Substitutions in an antibody Fv directed at YcgZ

The target was the two-component-system connector protein YcgZ from Erwiniaceae.

Target sequence: MRNNTAGNPEAVNSSVTRLIMTSTPTQQETLGEIVVEILSAGKTLNRKSLCMSLLARADRASSAEVEQHYQKLIGLLLR

Starting Fv: VH: EVQLVQSGAEVKKPGSSVKVSCKASGYTFTDYYMHWVRQAPGQGLEWIGYIRIRDGLTKYAQKFQGRVTLTSDKSTSTAYMELSSLRSEDTAVYYCARQLSLEHGMDVWGQGTTVTVSS VL: DIQMTQSPSSLSASVGDRVTITCRASEHVLFLFSWYQQKPGKVPKLLIYNADNLEEGVPSRFSGSGSGTDFTLTISSLQPEDVATYYCQHSLLFSITFGQGTRLEIK

Computed backbone of the complex, before any changes:
Amino acid sequence: MRNNTAGNPEAVNSSVTRLIMTSTPTQQETLGEIVVEILSAGKTLNRKSLCMSLLARADRASSAEVEQHYQKLIGLLLR
Amino acid sequence: EVQLVQSGAEVKKPGSSVKVSCKASGYTFTDYYMHWVRQAPGQGLEWIGYIRIRDGLTKYAQKFQGRVTLTSDKSTSTAYMELSSLRSEDTAVYYCARQLSLEHGMDVWGQGTTVTVSS
Amino acid sequence: DIQMTQSPSSLSASVGDRVTITCRASEHVLFLFSWYQQKPGKVPKLLIYNADNLEEGVPSRFSGSGSGTDFTLTISSLQPEDVATYYCQHSLLFSITFGQGTRLEIK
């Protein structure tokens, strides 16, 4: 499966880039995935559905760093 | 039948440590978070922290950071809370409580362990 | 940290009354809010999670509402077994804070 992270450089070594990219996704990448996931499931896109998706991902987070990534995104929903 | 059974009451001196156990049965221990909550005599509930059992990830209330350690033993389905540098204001009933996911509440509580800190 | 303030601190009501307990968060907590019941001499019991979701096995006379900063627990028709202290709780930003509790008694 291709990595198509259009918001970041695409010209780097693919193996190293994927390891780096998968260990520290951007906020834009995570929110984009969640929005597509919600809309593709036929669900209403709103603060609640975004928050529920972020919480579910935090439940599965592999480290405190990844959990904190989702926590910061939930913080954006407060604005 | 889902149960959380905690260790017995403890009487401790100031400056010492206490380790409370919480043995889970009747469900898949590794699917849940385990929270610790205390209640001082005549007072309300105070959250201490949680441990995600499947991988040991912890989060502590800032008040307890540096004094509390949450651990678990998957082979015995037992969670532990250790609180160090005890003071008289740590006198309380300490509860363990399970949580399925961050989207749910703490649905099953242990019976509580009374910890008394006195000089 | 986010503070949770419950109102009233205590109340007495008659069997069959509609009872309302409120909780205010010092900051916006979205819908990440729960209610617990603690009967005298017993451990806490989850009633409501995510502001308005009734926990399985909890009587339908209990309901929750609100979002943001103001949350309400309602008992539509008070029963004798509802004598307890009720606690609100938020879980925003993976931290948890309980309100100070509301003691409910039967007249």

All structures and binding outcomes described here were computational predictions, and none was checked by experiment.

The first step put tyrosine in place of VH Glu103 and glutamate in place of VL Phe31 (each chain is numbered sequentially, and residues without VH or VL belong to the target). VH Glu103 had packed against Met52 and Leu55 and hydrogen-bonded to the Ala56 backbone, close to the like charge of Asp59. VL Phe31 had rested on Lys48, Cys51 and Met52. For this variant, the predicted affinity held steady, and the starting design remained the running best. The tyrosine lay against Met52, Leu55 and Ala56, the glutamate formed a salt bridge with Lys48, and VL Leu32 lost Cys51. Better charge matching may have been offset by lost nonpolar contact.

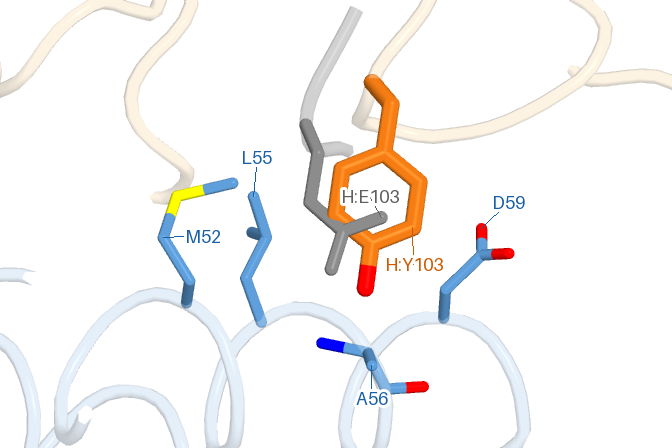
Tyrosine in place of VH Glu103, with the old side chain gray, the new one orange, and target residues Met52, Leu55, Ala56 and Asp59 blue. The close-ups each come from a single predicted structure, whose polar contacts are dashed; the text counts only contacts that most of the models share.

The second step put leucine in place of VH Tyr33 and phenylalanine in place of VH Tyr50. The tyrosines had hydrogen-bonded to Asp59 and Glu67, respectively. Carrying both substitutions, the Fv was predicted to be a far weaker binder than the running best. It could not be placed reliably on the target. Neither replacement had a hydroxyl to offer a carboxylate, a plausible cause, although their effects could not be separated.

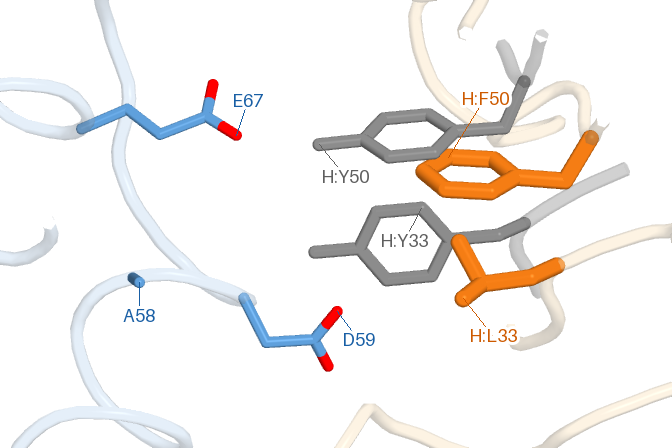
Leucine in place of VH Tyr33 and phenylalanine in place of VH Tyr50, with Asp59 and Glu67.

Next came lysine in place of VH Arg52, which had hydrogen-bonded to the backbone of Ala58, Asp59 and Ala61, where a target helix gave way to a loop. The substitution was likely an improvement, and it entered the running best. Lysine kept those bonds and packed against Asp59. VH Asp55 and VH Leu57 gained contact with Ser62 and Ser63, respectively, although VH Tyr50 lost its bond to Glu67 and VL Leu32 left Cys51. The compact ammonium group may have fitted the carbonyls at the helix end better than a broad guanidinium group.

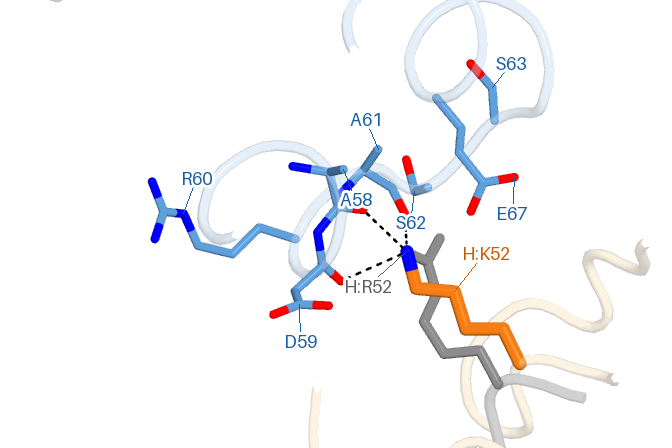
Lysine in place of VH Arg52, with Ala58, Asp59, Ala61, Ser62 and Ser63.

The fourth step tried phenylalanine in place of VH Leu102 and alanine in place of VL Leu30. The former leucine had touched Leu55, Ala58 and Asp59, bonding to Asp59 through its own backbone, and the latter had touched Cys51 and Leu78. For this variant, the computed affinity declined sharply. Both new residues merely grazed the target, and VL Leu93 lost contact with Ile74. The ring may have been too bulky for its site, the alanine too short, or both.

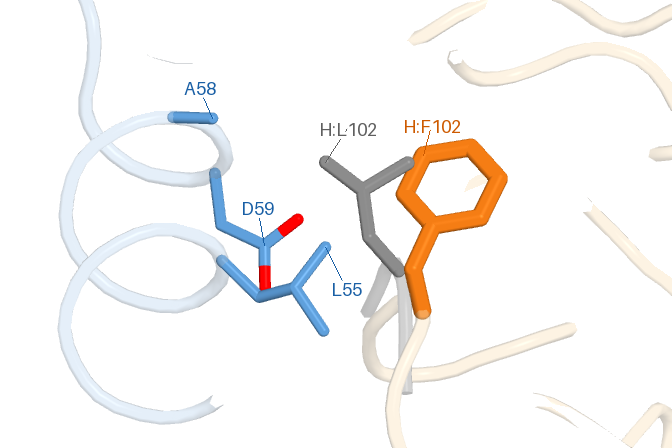
Phenylalanine in place of VH Leu102, with Leu55, Ala58 and Asp59.

The fifth step put arginine in place of VH Lys52, at the helix end, and serine in place of VH Arg54, which had bonded to the Asp59 backbone. With this pair, the Fv was expected to bind more weakly than the running best. The restored arginine kept the backbone bonds, but serine found no lasting partner, and the contacts with Ser62 and Ser63 disappeared. Undoing the third step probably explained at least part of the decline.

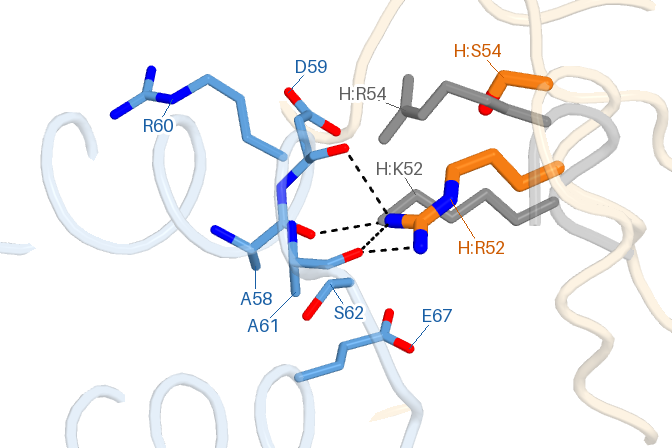
Arginine in place of VH Lys52 and serine in place of VH Arg54, with Ala58 through Ser62.

Tyrosine was then tried alone in place of VH Lys52, the hydrogen-bond donor to Ala58, Asp59 and Ala61. This was likely a major setback. No dependable model of the complex emerged. A rigid, neutral ring presumably could not reproduce the fit of a flexible cation among several carbonyls.

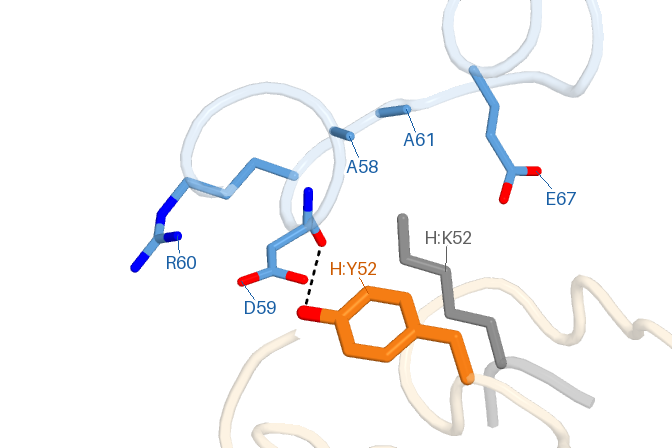
Tyrosine in place of VH Lys52, with Ala58, Asp59 and Ala61.

The seventh step put aspartate in place of VH Tyr50, by then only brushing Glu67, and glutamate in place of VH Lys52, which held the helix end. For this variant, the predicted affinity fell steeply. Its position on the target was uncertain, but two added carboxylates near Asp59, Glu67 and the backbone oxygens would probably have been repelled.

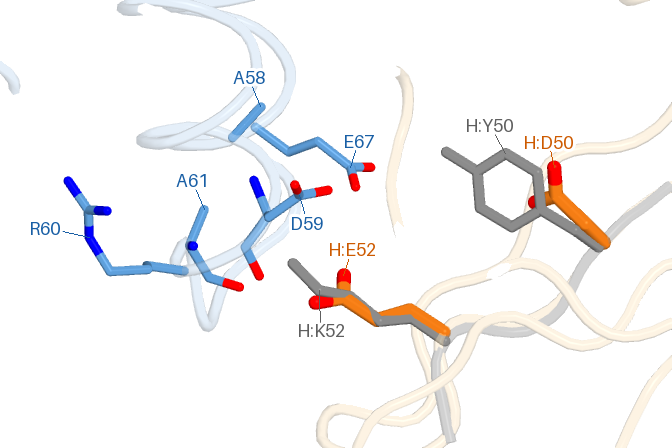
Aspartate in place of VH Tyr50 and glutamate in place of VH Lys52, laid onto the earlier design's pose, with Asp59, Ala61 and Glu67.

The eighth step combined glutamine in place of VH Arg54, a partner of the Asp59 backbone, with aspartate in place of VL Phe31, which had covered Lys48, Cys51 and Met52. So altered, the Fv was modelled as a weaker binder than the running best. Glutamine made only glancing contact, aspartate formed a salt bridge with Lys48, and VH Asp55 ended up near the like charge of Glu67. As in the first step, a variant that traded the ring for an ion pair brought no gain, though either substitution could have caused this loss.

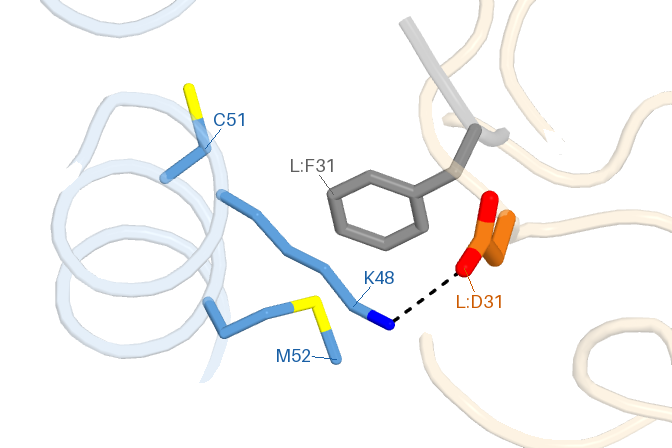
Aspartate in place of VL Phe31, with Lys48, Cys51 and Met52.

The ninth step put lysine in place of VH Leu102, which had lain against Leu55, Ala58 and Asp59. The substitution was likely an improvement, and it joined VH Lys52 in the running best. Lysine preserved the packing and the backbone hydrogen bond to Asp59 while adding a salt bridge with Glu67. Its methylene groups apparently did the work of leucine while carrying a positive charge to an acidic neighbor.

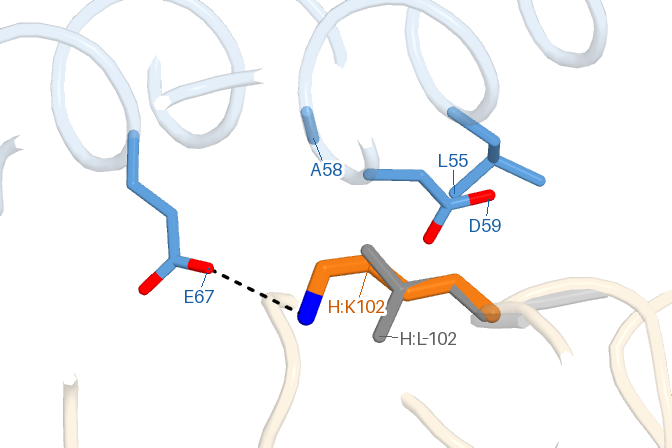
Lysine in place of VH Leu102, with Leu55, Ala58, Asp59 and Glu67.

The tenth step introduced threonine in place of VL Leu32, which had touched Leu55, and valine in place of VL Leu93, which had touched Gln71 and Ile74 and bonded to Gln71 through its backbone. For this variant, the modelled affinity declined. Threonine scarcely reached Leu55, valine retained only the packing against Gln71, and VL Phe94 lost Ile74. The shorter, beta-branched side chains may have loosened the fit against the target helices.

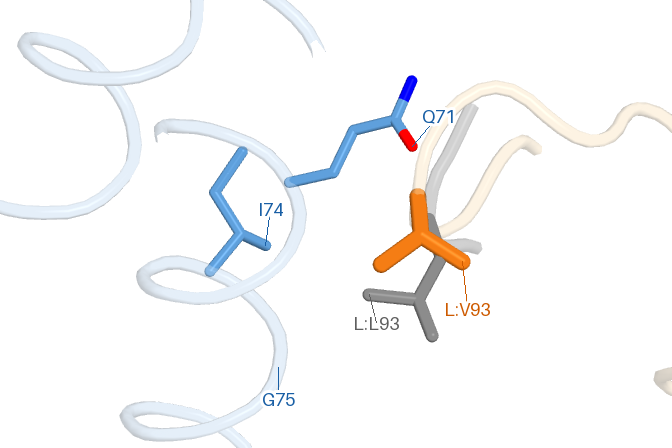
Valine in place of VL Leu93, with Gln71, Ile74 and Gly75.

Arginine was next tested in place of VL Phe94, whose ring had sat among Ala58, Glu67, Gln71 and Ile74. Carrying it, the Fv was predicted to bind less tightly than the running best. Arginine only skimmed Gln71 and formed no salt bridge with Glu67. The site seemed to reward aromatic packing more than positive charge, despite the nearby acid.

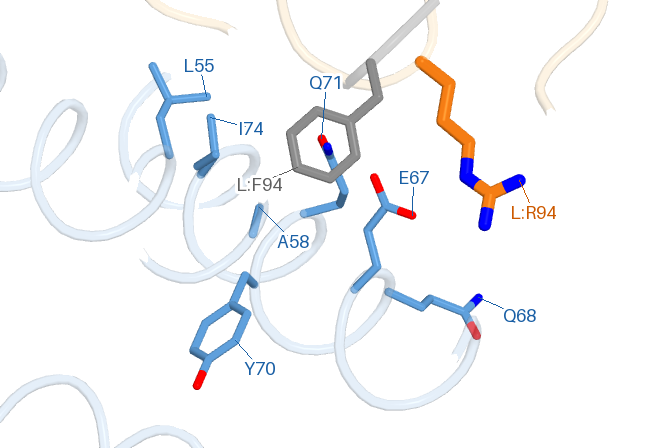
Arginine in place of VL Phe94, with Ala58, Glu67, Gln71 and Ile74.

The twelfth step put arginine in place of VL Leu32, the neighbor of Leu55. This was likely a severe setback. The prediction yielded no trustworthy bound arrangement, so the new contacts were unknown. A long, charged side chain was probably ill suited to this nonpolar patch.

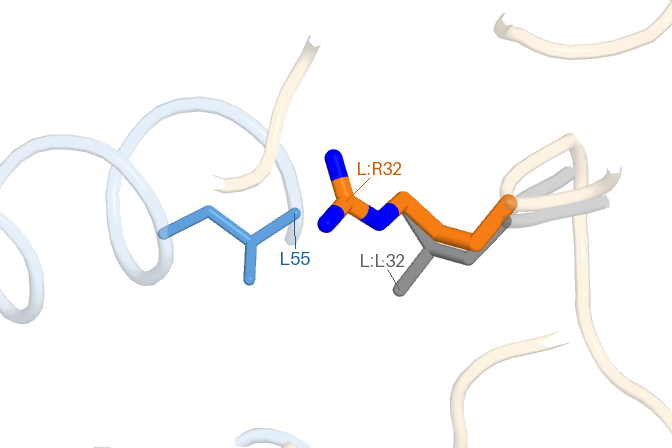
Arginine in place of VL Leu32, with Leu55.

The thirteenth step put alanine in place of VL Leu93, which had packed against Gln71 and Ile74. For the alanine variant, the computed affinity was essentially unchanged, and the leucine was retained. Alanine gave up that packing but kept the backbone bond to Gln71, while VL His28 gained contact with Leu78. The large side chain thus appeared dispensable, suggesting that the loss in the tenth step arose from the threonine or from the particular shape of valine.

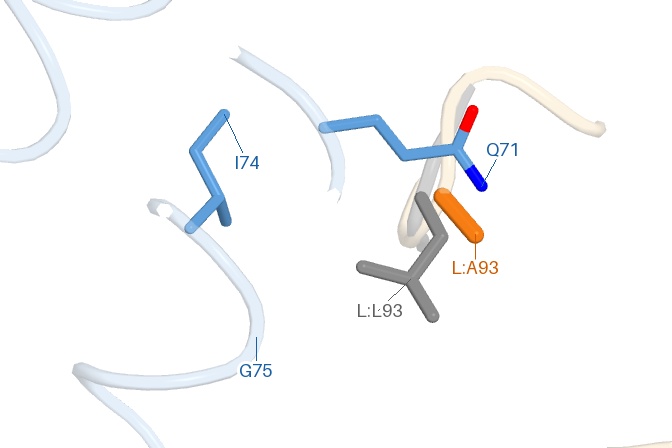
Alanine in place of VL Leu93, with Gln71, Ile74 and Gly75.

Asparagine was then tried in place of VL Leu32, again altering the partner of Leu55. With this substitution, the Fv was expected to be a weaker binder than the running best. Asparagine made no persistent contact, and VL Phe31 lost Lys48 while gaining Ile74. Together with the threonine and arginine variants, this pointed to a preference for a hydrophobic residue here.

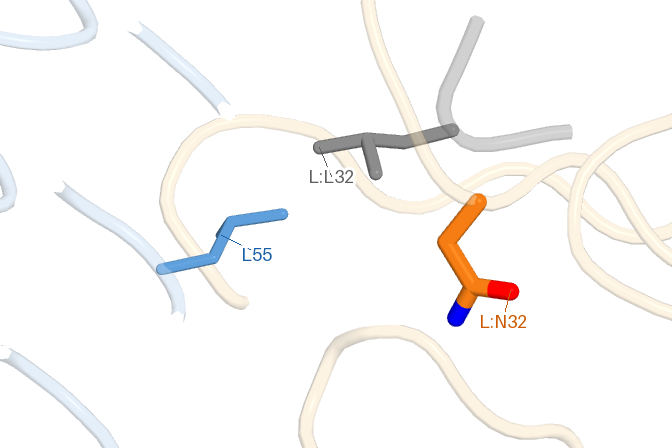
Asparagine in place of VL Leu32, with Leu55.

The fifteenth step put tyrosine in place of VL His28, which had made only faint contact with Leu78. The substitution was likely a wash and was not kept. Tyrosine did settle against Leu78, but perhaps added little because VL Leu30 and VL Leu92 already lay against that residue.

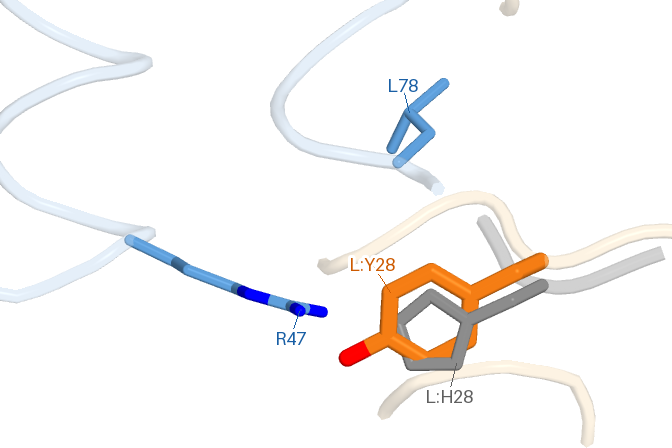
Tyrosine in place of VL His28, with Arg47 and Leu78.

The sixteenth step put arginine in place of VH Lys52 and tyrosine in place of VH Arg54, both of which had bonded to the target backbone at the helix end. For this variant, the predicted affinity dropped. Arginine bonded to Asp59 and Ala61 but missed Ala58, tyrosine found no stable contact, and the packing against Ser62 was lost. The result was consistent with the earlier preference for lysine, although the tyrosine may also have contributed.

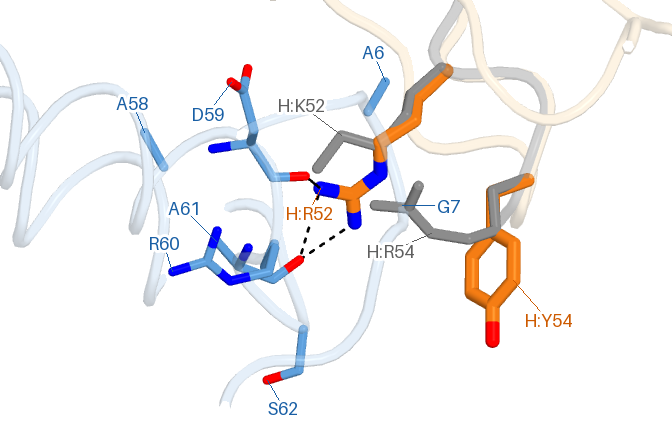
Arginine in place of VH Lys52 and tyrosine in place of VH Arg54, with the old binder laid onto the new pose beside Ala58 through Ser62.

The seventeenth step put tyrosine in place of VH Asp55, which had touched Ser62, and alanine in place of VL Leu92, which had touched Leu78. Carrying both, the Fv was predicted to be a stronger binder, and it became the running best. Tyrosine covered Ala61 and Ser62. Alanine hardly reached Leu78, but VL Leu93 picked up that contact while losing its bond to Gln71. VL Phe94 gained Tyr70, and VL Leu32 exchanged Leu55 for Cys51. Broader packing on the loop, removal of a negative charge near an acidic surface, or room for VL to resettle could each have helped, so neither substitution could be credited alone.

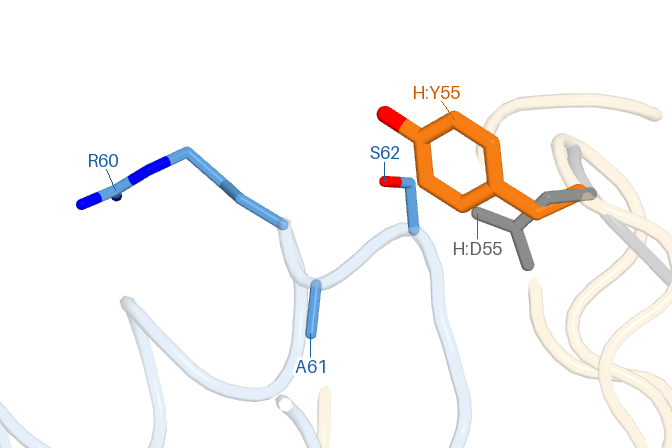
Tyrosine in place of VH Asp55, with Arg60, Ala61 and Ser62.

The best design overall therefore carried VH Lys52, VH Tyr55, VH Lys102 and VL Ala92. Its interface was modelled with confidence, and it was predicted to bind far better than the starting Fv.

Final Fv: VH: EVQLVQSGAEVKKPGSSVKVSCKASGYTFTDYYMHWVRQAPGQGLEWIGYIKIRYGLTKYAQKFQGRVTLTSDKSTSTAYMELSSLRSEDTAVYYCARQLSKEHGMDVWGQGTTVTVSS VL: DIQMTQSPSSLSASVGDRVTITCRASEHVLFLFSWYQQKPGKVPKLLIYNADNLEEGVPSRFSGSGSGTDFTLTISSLQPEDVATYYCQHSALFSITFGQGTRLEIK

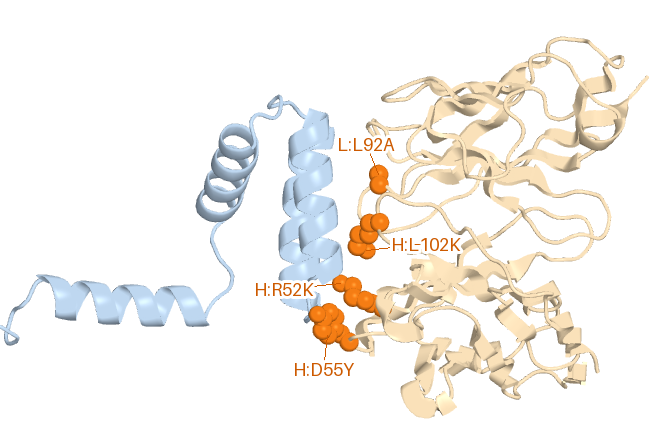
The final complex, with the target pale blue, the binder pale orange and the side chains that differed from the start as orange spheres.

Taken together, the predictions favored a VH that offered flexible cations and hydrogen-bond donors to the region from Ala58 to Glu67. VH Lys52 held the backbone at the helix end, VH Lys102 packed along the helix, and both ultimately paired with Glu67. VH Tyr33 and VH Tyr50 bonded to Asp59 and Glu67, and VH Tyr55 on the loop was favored in combination with the small VL Ala92. In VL, the predictions favored hydrophobic side chains against the helices, most clearly VL Leu32 near Cys51 and Leu55 and VL Phe94 near Ala58 and Ile74, and less certainly VL Leu30 and VL Phe31. VL His28 and VL Leu93 each tolerated a substitution. The models argued against aromatic or acidic replacements for VH Lys52, removing both acid-binding tyrosines together, and polar or charged residues in place of VL Leu32 or VL Phe94.